# Side-chain edits in a minibinder against a MerR family regulator

The surface covered by this binder was a mostly helical stretch of a bacterial MerR family transcriptional regulator. Leucines, a phenylalanine, a methionine and a valine formed a long hydrophobic strip, bordered toward one end by a glutamate and arginines. The binder was a three-helix protein of 80 residues.

Target sequence: MASRPVTLPADLVELLDDAALDLHGLARACAMSPEWVLARVEAGVLQPLHGGVATEWRFASLSLRRARRIAQLERVFDADPQLAALTADLMEEVIALRQRLGA

Starting binder sequence: SLEALERFIQKIVENIVEAVSKAPSLEMQLSGTEEFIRIKKKRKKLKKELGAKGLEELFEKYIKILEEKKKELEELIRRR

Co-folded model of the target and the binder:
């Protein structure tokens, strides 16, 4: 068992902040590489708050939940990224609809 | 696998169909059904372009089921 836990409290605090996450923060939160995030933005799967160069990208806290879900779907189902994104969006829409209906 | 993902999506759809059926009023049930049908139609088109044929067929199946439910709800509301 590791004697030192892998903990990034300062980075985690930044992720829990209502402030936007940067590329590396989002990658860490998804347990994915920065290259994964870059590829998914280029593919249109993920969208930063503003266009521009990757070092300037910021992602909303809502984008974090969606990105984590996409990453999980890719890992669990070996899903194509576009299909994982569509599934994640379906999941979010269904959850929102269910809550709107009072169920 | 794609099969496992399809079963997962099927469970999601079954869950929302149940929730729509339990909505407090027929108008809420109809509104929820209509919104879900519109969402699924949009996503069916995107999945067809991505080549996920099994998933496309699954969405098509459930859209048909929901279209029938929508007709039933519209008739019930009209008769009130």
């Amino acid at each position: 068992m590791a004697s030192r836990p892998v903990t990034l409290p300062a980075d985690l605090v930044e992720l829990l902040d209502d402030a936007a996450l940067d590329l590396h923060g989002l990658a860490r939160a998804c347990a994915m590489s920065p290259e994964w995030v870059l590829a998914r933005v280029e593919a249109g799967v993920l969208q930063p708050l503003h266009g521009g160069v990757a070092t300037e990208w910021r992602f909303a806290s809502l984008s974090l939940r969606r990105a984590r879900r996409i990453a999980q779907l890719e890992r669990v189902f070996d899903a194509d990224p576009q299909l994982a994104a569509l599934t994640a969006d379906l999941m979010e829409e269904v959850i929102a609809l269910r809550q709107r209906l009072g169920a | 696998s794609l099969e496992a993902l399809e079963r997962f999506i099927q469970k999601i759809v079954e869950n929302i169909v149940e929730a729509v059926s339990k909505a407090p009023s027929l108008e809420m049930q109809l509104s929820g059904t209509e919104e879900f049908i519109r969402i699924k139609k949009k996503r069916k088109k995107l999945k067809k372009e991505l080549g996920a044929k099994g998933l496309e067929e699954l969405f098509e199946k459930y859209i048909k089921i929901l279209e029938e439910k929508k007709k039933e709800l519209e008739e019930l509301i009209r008769r009130r």

All structures and changes in binding described here were predicted by computation, and none was confirmed by measurement.

In the starting model, binder helix 1 ran along the strip from target Phe77 to Arg98. Helix 2 ran back from target Leu101 to Gln82, forming salt bridges with target Arg100 and Glu93, and helix 3 set binder Phe59 against target Leu90. Each design was built on the best one so far, called the current lead, and compared with it.

## 1. K47A

On this prediction, K47A would make binding much stronger. Binder Lys47, in helix 2, had lain against target Leu83 and Leu86, whereas alanine only grazed Leu86. Elsewhere, binder Leu50 gained contact with target Leu83, and binder Lys42 formed a salt bridge with target Glu93. A charged group is costly to hold against leucines, so removing the long lysine may have let the helix settle more comfortably. The edit was carried forward.

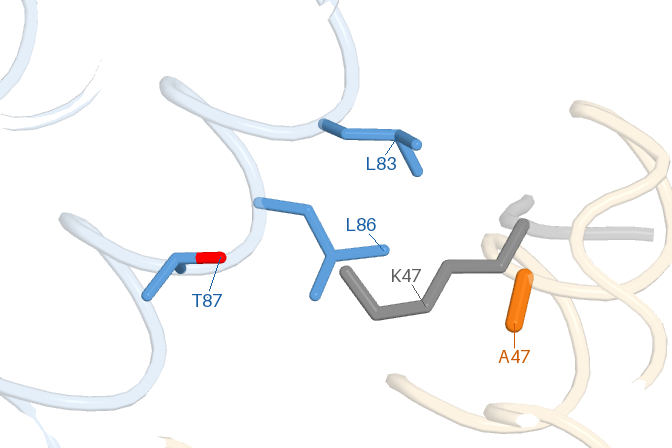
K47A beside target Leu83, Leu86 and Thr87, with the old side chain in gray, the new one in orange and target residues in blue. Dashes in these pictures mark polar contacts in a single prediction; the text goes by what most predictions agree on, which may be fewer bonds.

## 2. L46Q

Predicted binding strength for the L46Q variant was far higher than for the current lead. At this helix 2 position, both leucine and glutamine rested on target Leu86, while binder Arg43 lost its contact with that residue. Glutamine can pack through its methylene groups while leaving its amide in water, but the contacts did not explain so large a gain. The current lead became K47A/L46Q.

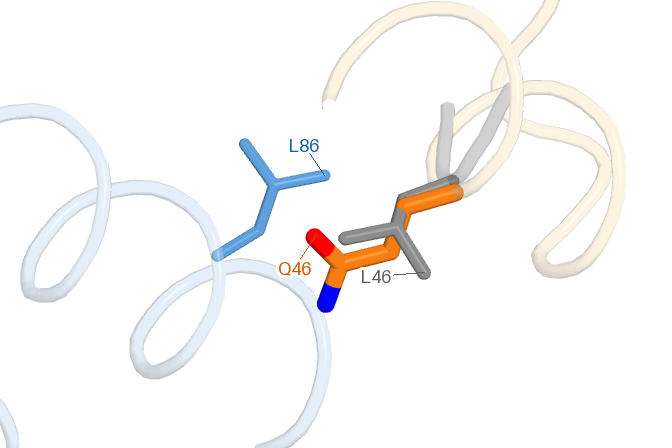
L46Q shown with target Leu86.

## 3. K40L

K40L rendered the binder more potent at binding the target in the model. Binder Lys40, in helix 2, had only brushed target Leu90, and leucine made no lasting contact with the target. Its neighbours gained instead: binder Phe36 reached target Val94, and binder Arg43 met target Leu90. The benefit was therefore probably indirect, perhaps because an uncharged, helix-friendly residue helped position them. The current lead became K47A/L46Q/K40L.

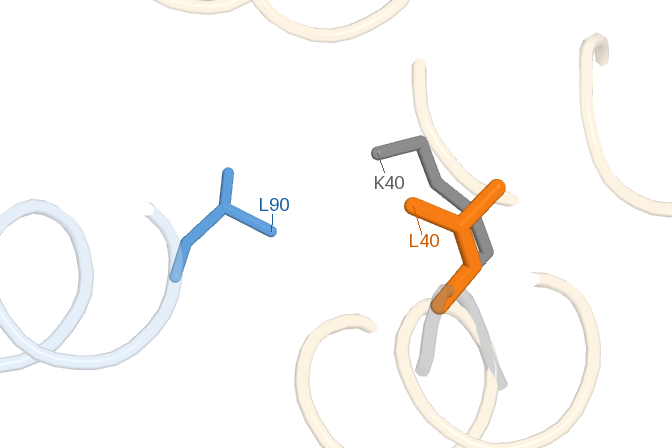
K40L shown with target Leu90.

## 4. I12L

With I12L, predicted binding stayed put. Binder Ile12, in helix 1, had touched target Val94, and leucine extended to Leu90 and Met91 as well. However, binder Phe8 lost target Leu73, and binder Asn15 lost its hydrogen bond to target Arg98. The gains and losses may have cancelled, and the edit was not kept.

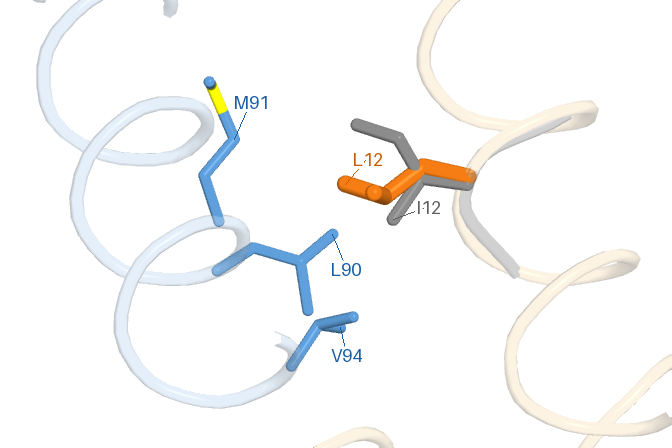
I12L among target Leu90, Met91 and Val94.

## 5. K42H

On this prediction, K42H would make binding essentially no different. Binder Lys42, in helix 2, had formed a salt bridge with target Glu93, which the shorter, mostly neutral histidine scarcely reached. Binder Arg43 also came away from target Leu90. The bridge seemed dispensable, possibly because Arg43 still paired with the same glutamate. Lysine stayed.

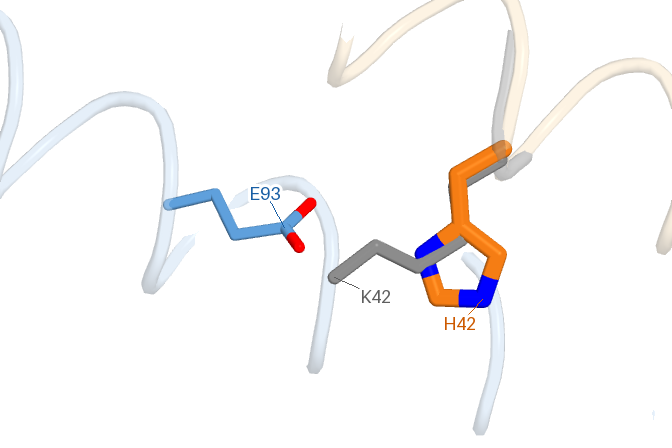
K42H beside target Glu93.

## 6. I12M

Computed binding strength for the I12M variant seemed level with the current lead. Like leucine at this helix 1 position, the flexible methionine spanned target Leu90, Met91 and Val94. Again binder Phe8 parted from target Leu73, and the hydrogen bond from binder Asn15 to target Arg98 disappeared. The repeated pattern suggested that a longer reach here came at the neighbours' expense. Isoleucine was retained.

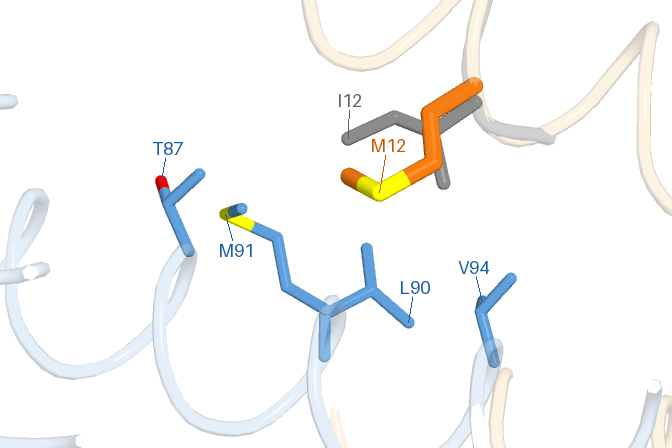
I12M among target Thr87, Leu90, Met91 and Val94.

## 7. K42R

K42R left the binder's predicted affinity about where it had been. Arginine preserved the positive charge on helix 2 and the salt bridge to target Glu93, and binder Arg43 regained contact with target Leu86. Although arginine offers more hydrogen-bond donors than lysine, they brought no evident advantage. The current lead was unchanged.

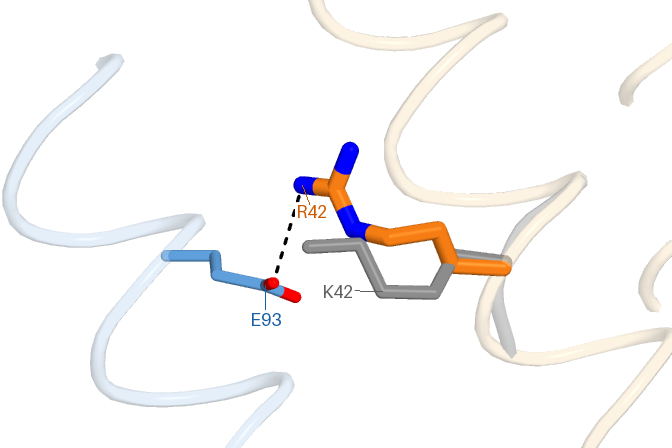
K42R beside target Glu93.

## 8. L5F

For L5F, modelled binding held steady. Binder Leu5, in helix 1, had lain against target Phe77 and Thr87, and the larger aromatic ring added Ala79 and Leu83. Binder Ile12, Arg43 and Leu55 also picked up target Met91, Leu86 and Leu83, respectively, while binder Phe8 lost target Thr87. This hydrophobic patch apparently had room for a ring without needing one. The edit was set aside.

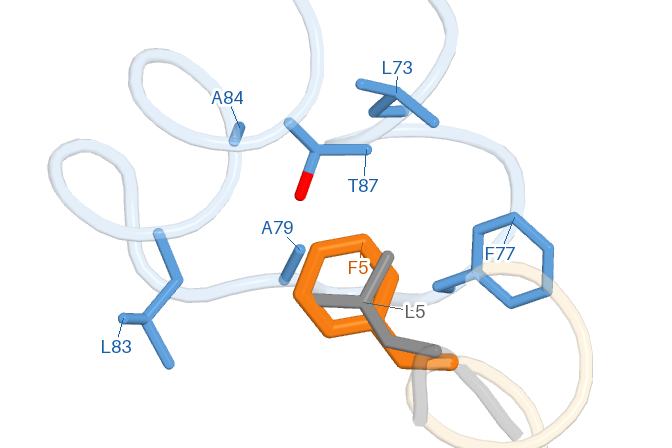
L5F among target Leu73, Phe77, Ala79, Leu83, Ala84 and Thr87.

## 9. Q46I

The prediction for Q46I was that binding would be much the same. Isoleucine sat on target Leu86 as glutamine had, and binder Arg43, also in helix 2, returned to that leucine. This refined the lesson of design 2. Because a hydrophobic residue did as well as glutamine, the earlier gain was unlikely to have come from polarity alone and may have reflected a poor fit peculiar to leucine. Glutamine stayed.

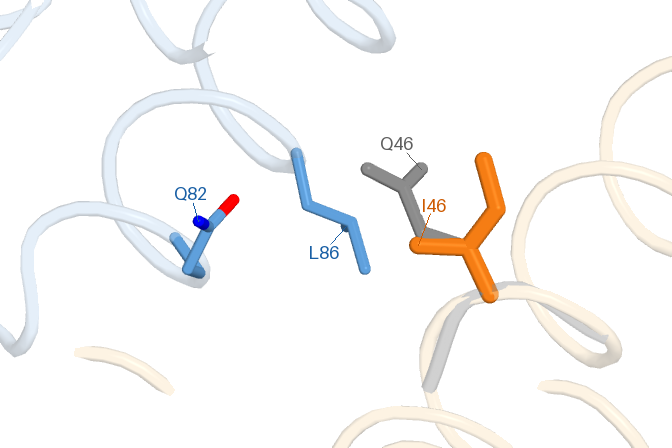
Q46I beside target Gln82 and Leu86.

## 10. A4W

Expected binding strength for the A4W variant was on a par with the current lead. Binder Ala4, early in helix 1, had touched target Phe77. Tryptophan offered that ring a broad aromatic surface but found no further partner, and binder Asn15 lost its hydrogen bond to target Arg98. Much of the added bulk may have remained exposed at this end of the interface. Alanine was kept.

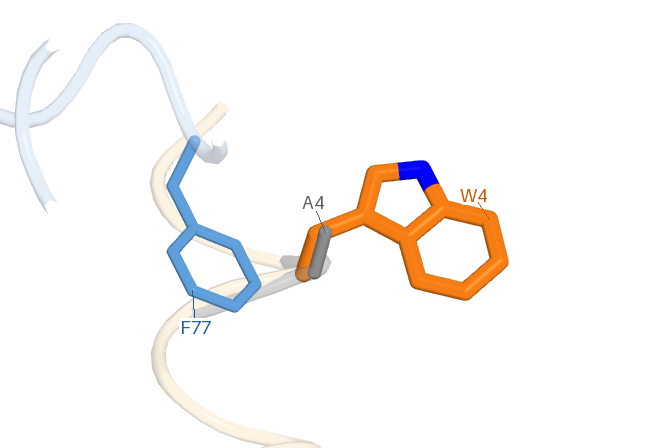
A4W beside target Phe77.

## 11. L55I

In the model, L55I rendered the binder neither clearly more nor less potent at binding. Binder Leu55, in helix 3, had only skimmed target Leu83, and isoleucine made fuller contact. Binder Ile12 gained target Leu90 as binder Arg43 lost it. Moving the branch point of a hydrophobic side chain seemed merely to redistribute the packing, and the edit was not adopted.

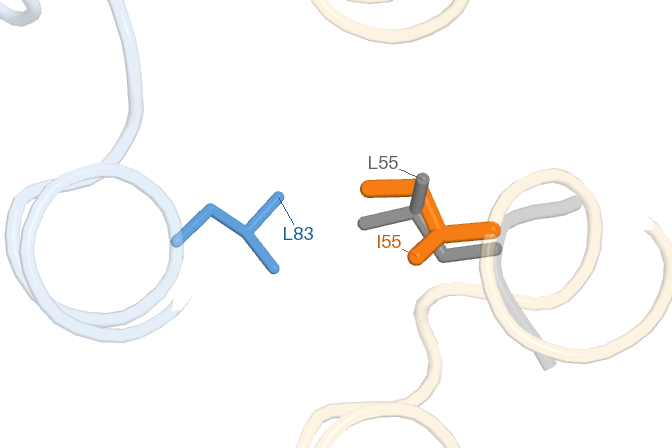
L55I beside target Leu83.

## 12. I16A

After I16A, computed binding hardly moved. Binder Ile16, in helix 1, had contacted target Val94, Leu97 and Arg98, of which alanine kept only Val94. The hydrogen bond from binder Asn15 to target Arg98 also went. In return, binder Ile12 spread onto target Leu90 and Met91, and binder Ala19 met target Arg98. Trimming an interface hydrophobe is often costly, but here the neighbours may have compensated. Isoleucine remained in the current lead.

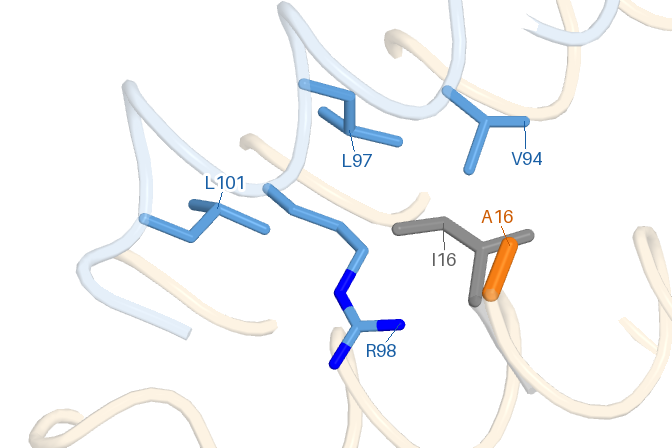
I16A among target Val94, Leu97, Arg98 and Leu101.

## 13. I9V

On this prediction, I9V would make no real difference to binding. Valine, a carbon smaller but similarly branched, preserved the contact from helix 1 to target Thr87. Binder Ile12 gained target Leu90, and the hydrogen bond between binder Asn15 and target Arg98 switched to one involving the backbone. The smaller hydrophobe appeared sufficient, but it was not carried forward.

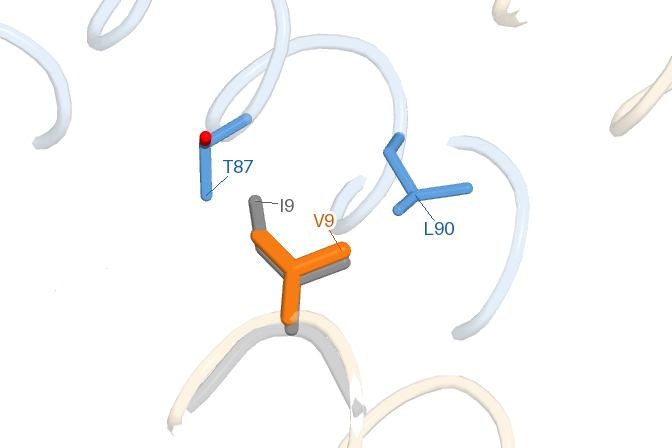
I9V beside target Thr87 and Leu90.

## 14. N15S

Predicted binding strength for the N15S variant roughly matched the current lead. Binder Asn15, in helix 1, had hydrogen-bonded to target Arg98, and serine did likewise. Both an amide oxygen and a hydroxyl can accept a hydrogen bond from arginine, which plausibly made them interchangeable. Asparagine stayed.

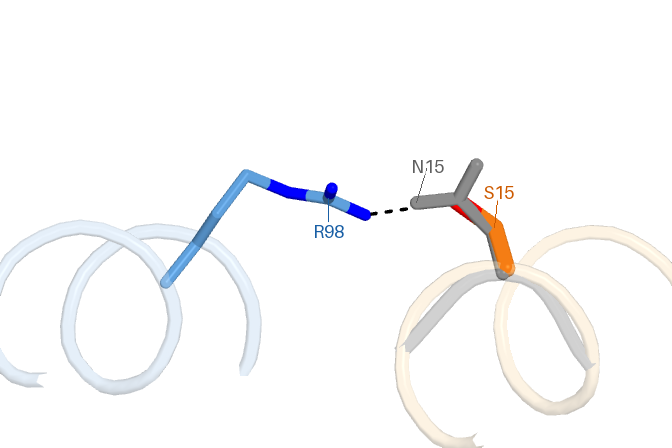
N15S beside target Arg98.

## 15. R80Q

R80Q left the binder about equally potent in predicted binding. Binder Arg80 was the last residue of the chain, outside the helices, and neither it nor glutamine held any stable contact with the target. Removing a charge away from the interface probably mattered little. The current lead stood.

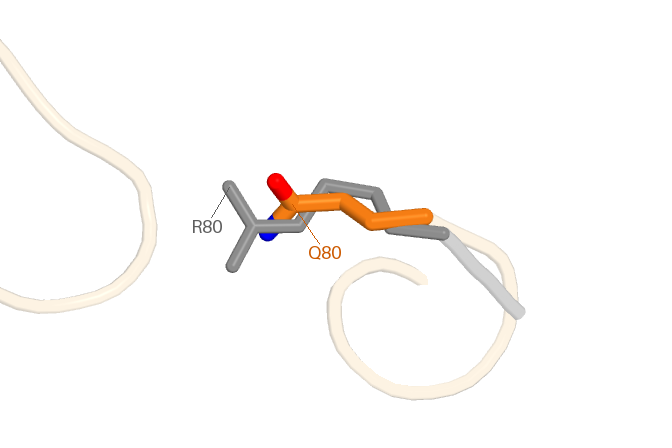
R80Q on the binder, with no target residue close enough to be drawn.

## 16. S31F

With S31F, modelled binding stayed level. Binder Ser31, in helix 2, had hydrogen-bonded to target Arg100, whereas phenylalanine leaned against that arginine. Aromatic rings can lie along arginine's aliphatic stem or flat charged head, so one interaction may have replaced another. The edit was not kept.

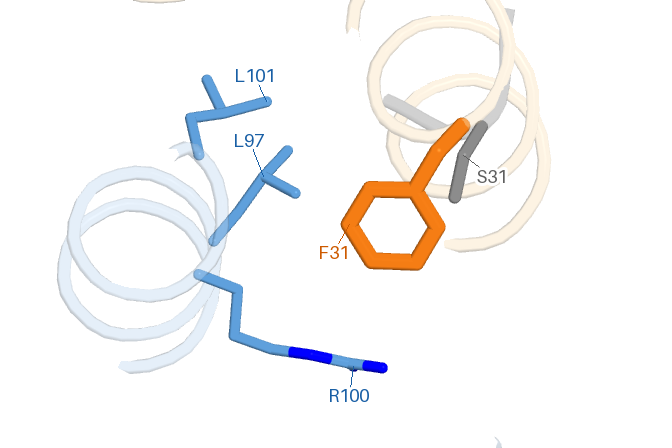
S31F among target Leu97, Arg100 and Leu101.

## 17. Q46M

Q46M was predicted to leave binding much as it was. Methionine on helix 2 made only glancing contact with target Leu86, where glutamine had rested, and binder Arg43 again reached that leucine. With glutamine, isoleucine and methionine faring alike, neither an amide nor close packing seemed essential here. Glutamine was retained.

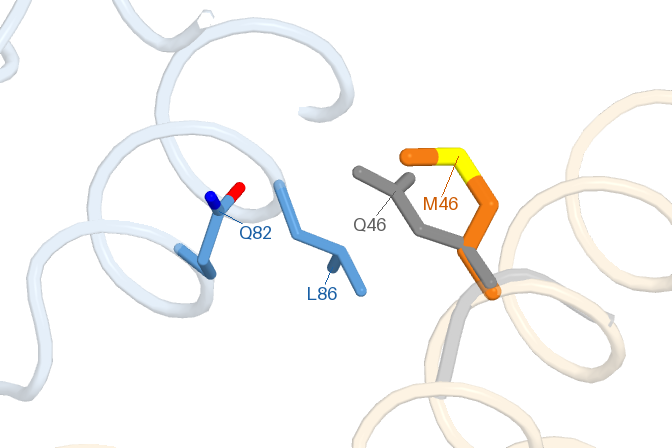
Q46M beside target Gln82 and Leu86.

## 18. S31A

Computed binding strength for the S31A variant seemed level with the current lead. Removing the hydroxyl from binder Ser31 abolished its hydrogen bond to target Arg100, and alanine found no steady partner. The bond probably contributed little, as is common where water competes for polar groups. The edit was not carried forward.

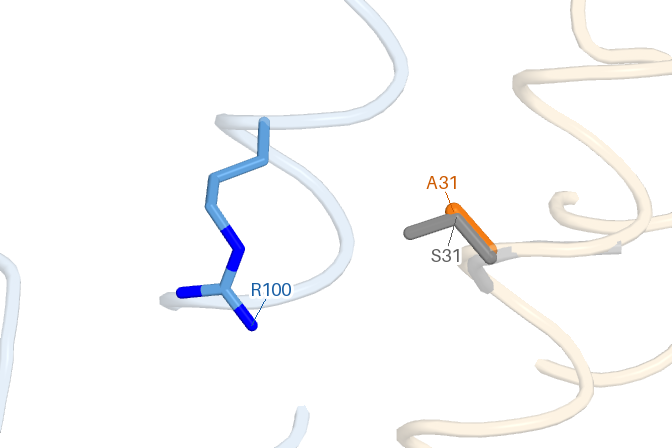
S31A beside target Arg100.

## The final design

The best design overall was K47A/L46Q/K40L, from design 3. It was predicted to bind far more strongly than the starting binder, and its interface was modelled with confidence.

Final binder sequence: SLEALERFIQKIVENIVEAVSKAPSLEMQLSGTEEFIRILKKRKKQAKELGAKGLEELFEKYIKILEEKKKELEELIRRR

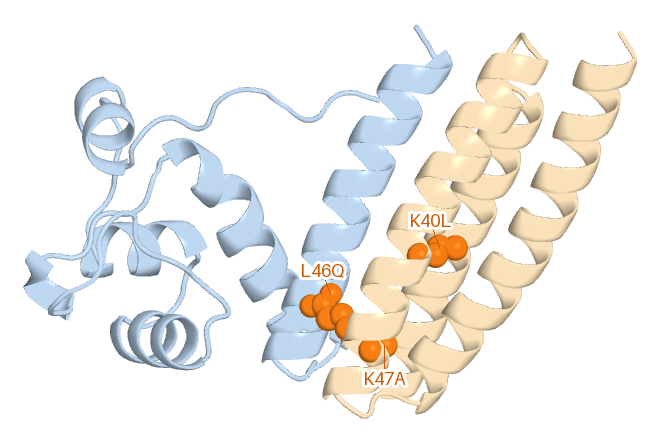
The whole final complex, with the target in pale blue, the binder in pale orange and the side chains changed by K47A/L46Q/K40L as orange spheres.

## What this target wants from a binder

The predictions favored a binder that covered the target's strip with hydrophobic side chains. Binder Ala4, Leu5 and Phe8 gathered around target Phe77, whose backbone hydrogen-bonded to that of binder Ser1, and binder Ile9 met target Thr87. Binder Ile12, Ile16 and Phe36 covered the region of target Val94 and Leu97, with binder Val20 and Met28 on target Leu101. Binder Leu50, Ala52 and Phe59 covered the run of target Leu83, Leu86 and Leu90. Exact size seemed negotiable where it was varied, since larger residues at binder positions 4 and 5 and smaller ones at 9 and 16 changed little.

The clearest predicted preferences lay in binder helix 2: a small alanine at 47, glutamine at 46 (with isoleucine or methionine about as good), and leucine at 40. The residues to avoid were lysine at 47 and 40, both near target leucines, and leucine at 46.

Along the charged border, binder Lys42 and Arg43 paired with target Glu93, while binder Asn15 and Ser31 hydrogen-bonded to target Arg98 and Arg100, respectively. The links from binder positions 15, 31 and 42 were each lost in some design without a clear predicted penalty. Overall, the predictions favored adjusting the part of helix 2 beside the target's leucines over adding bulk to helix 1 or tuning the polar edge.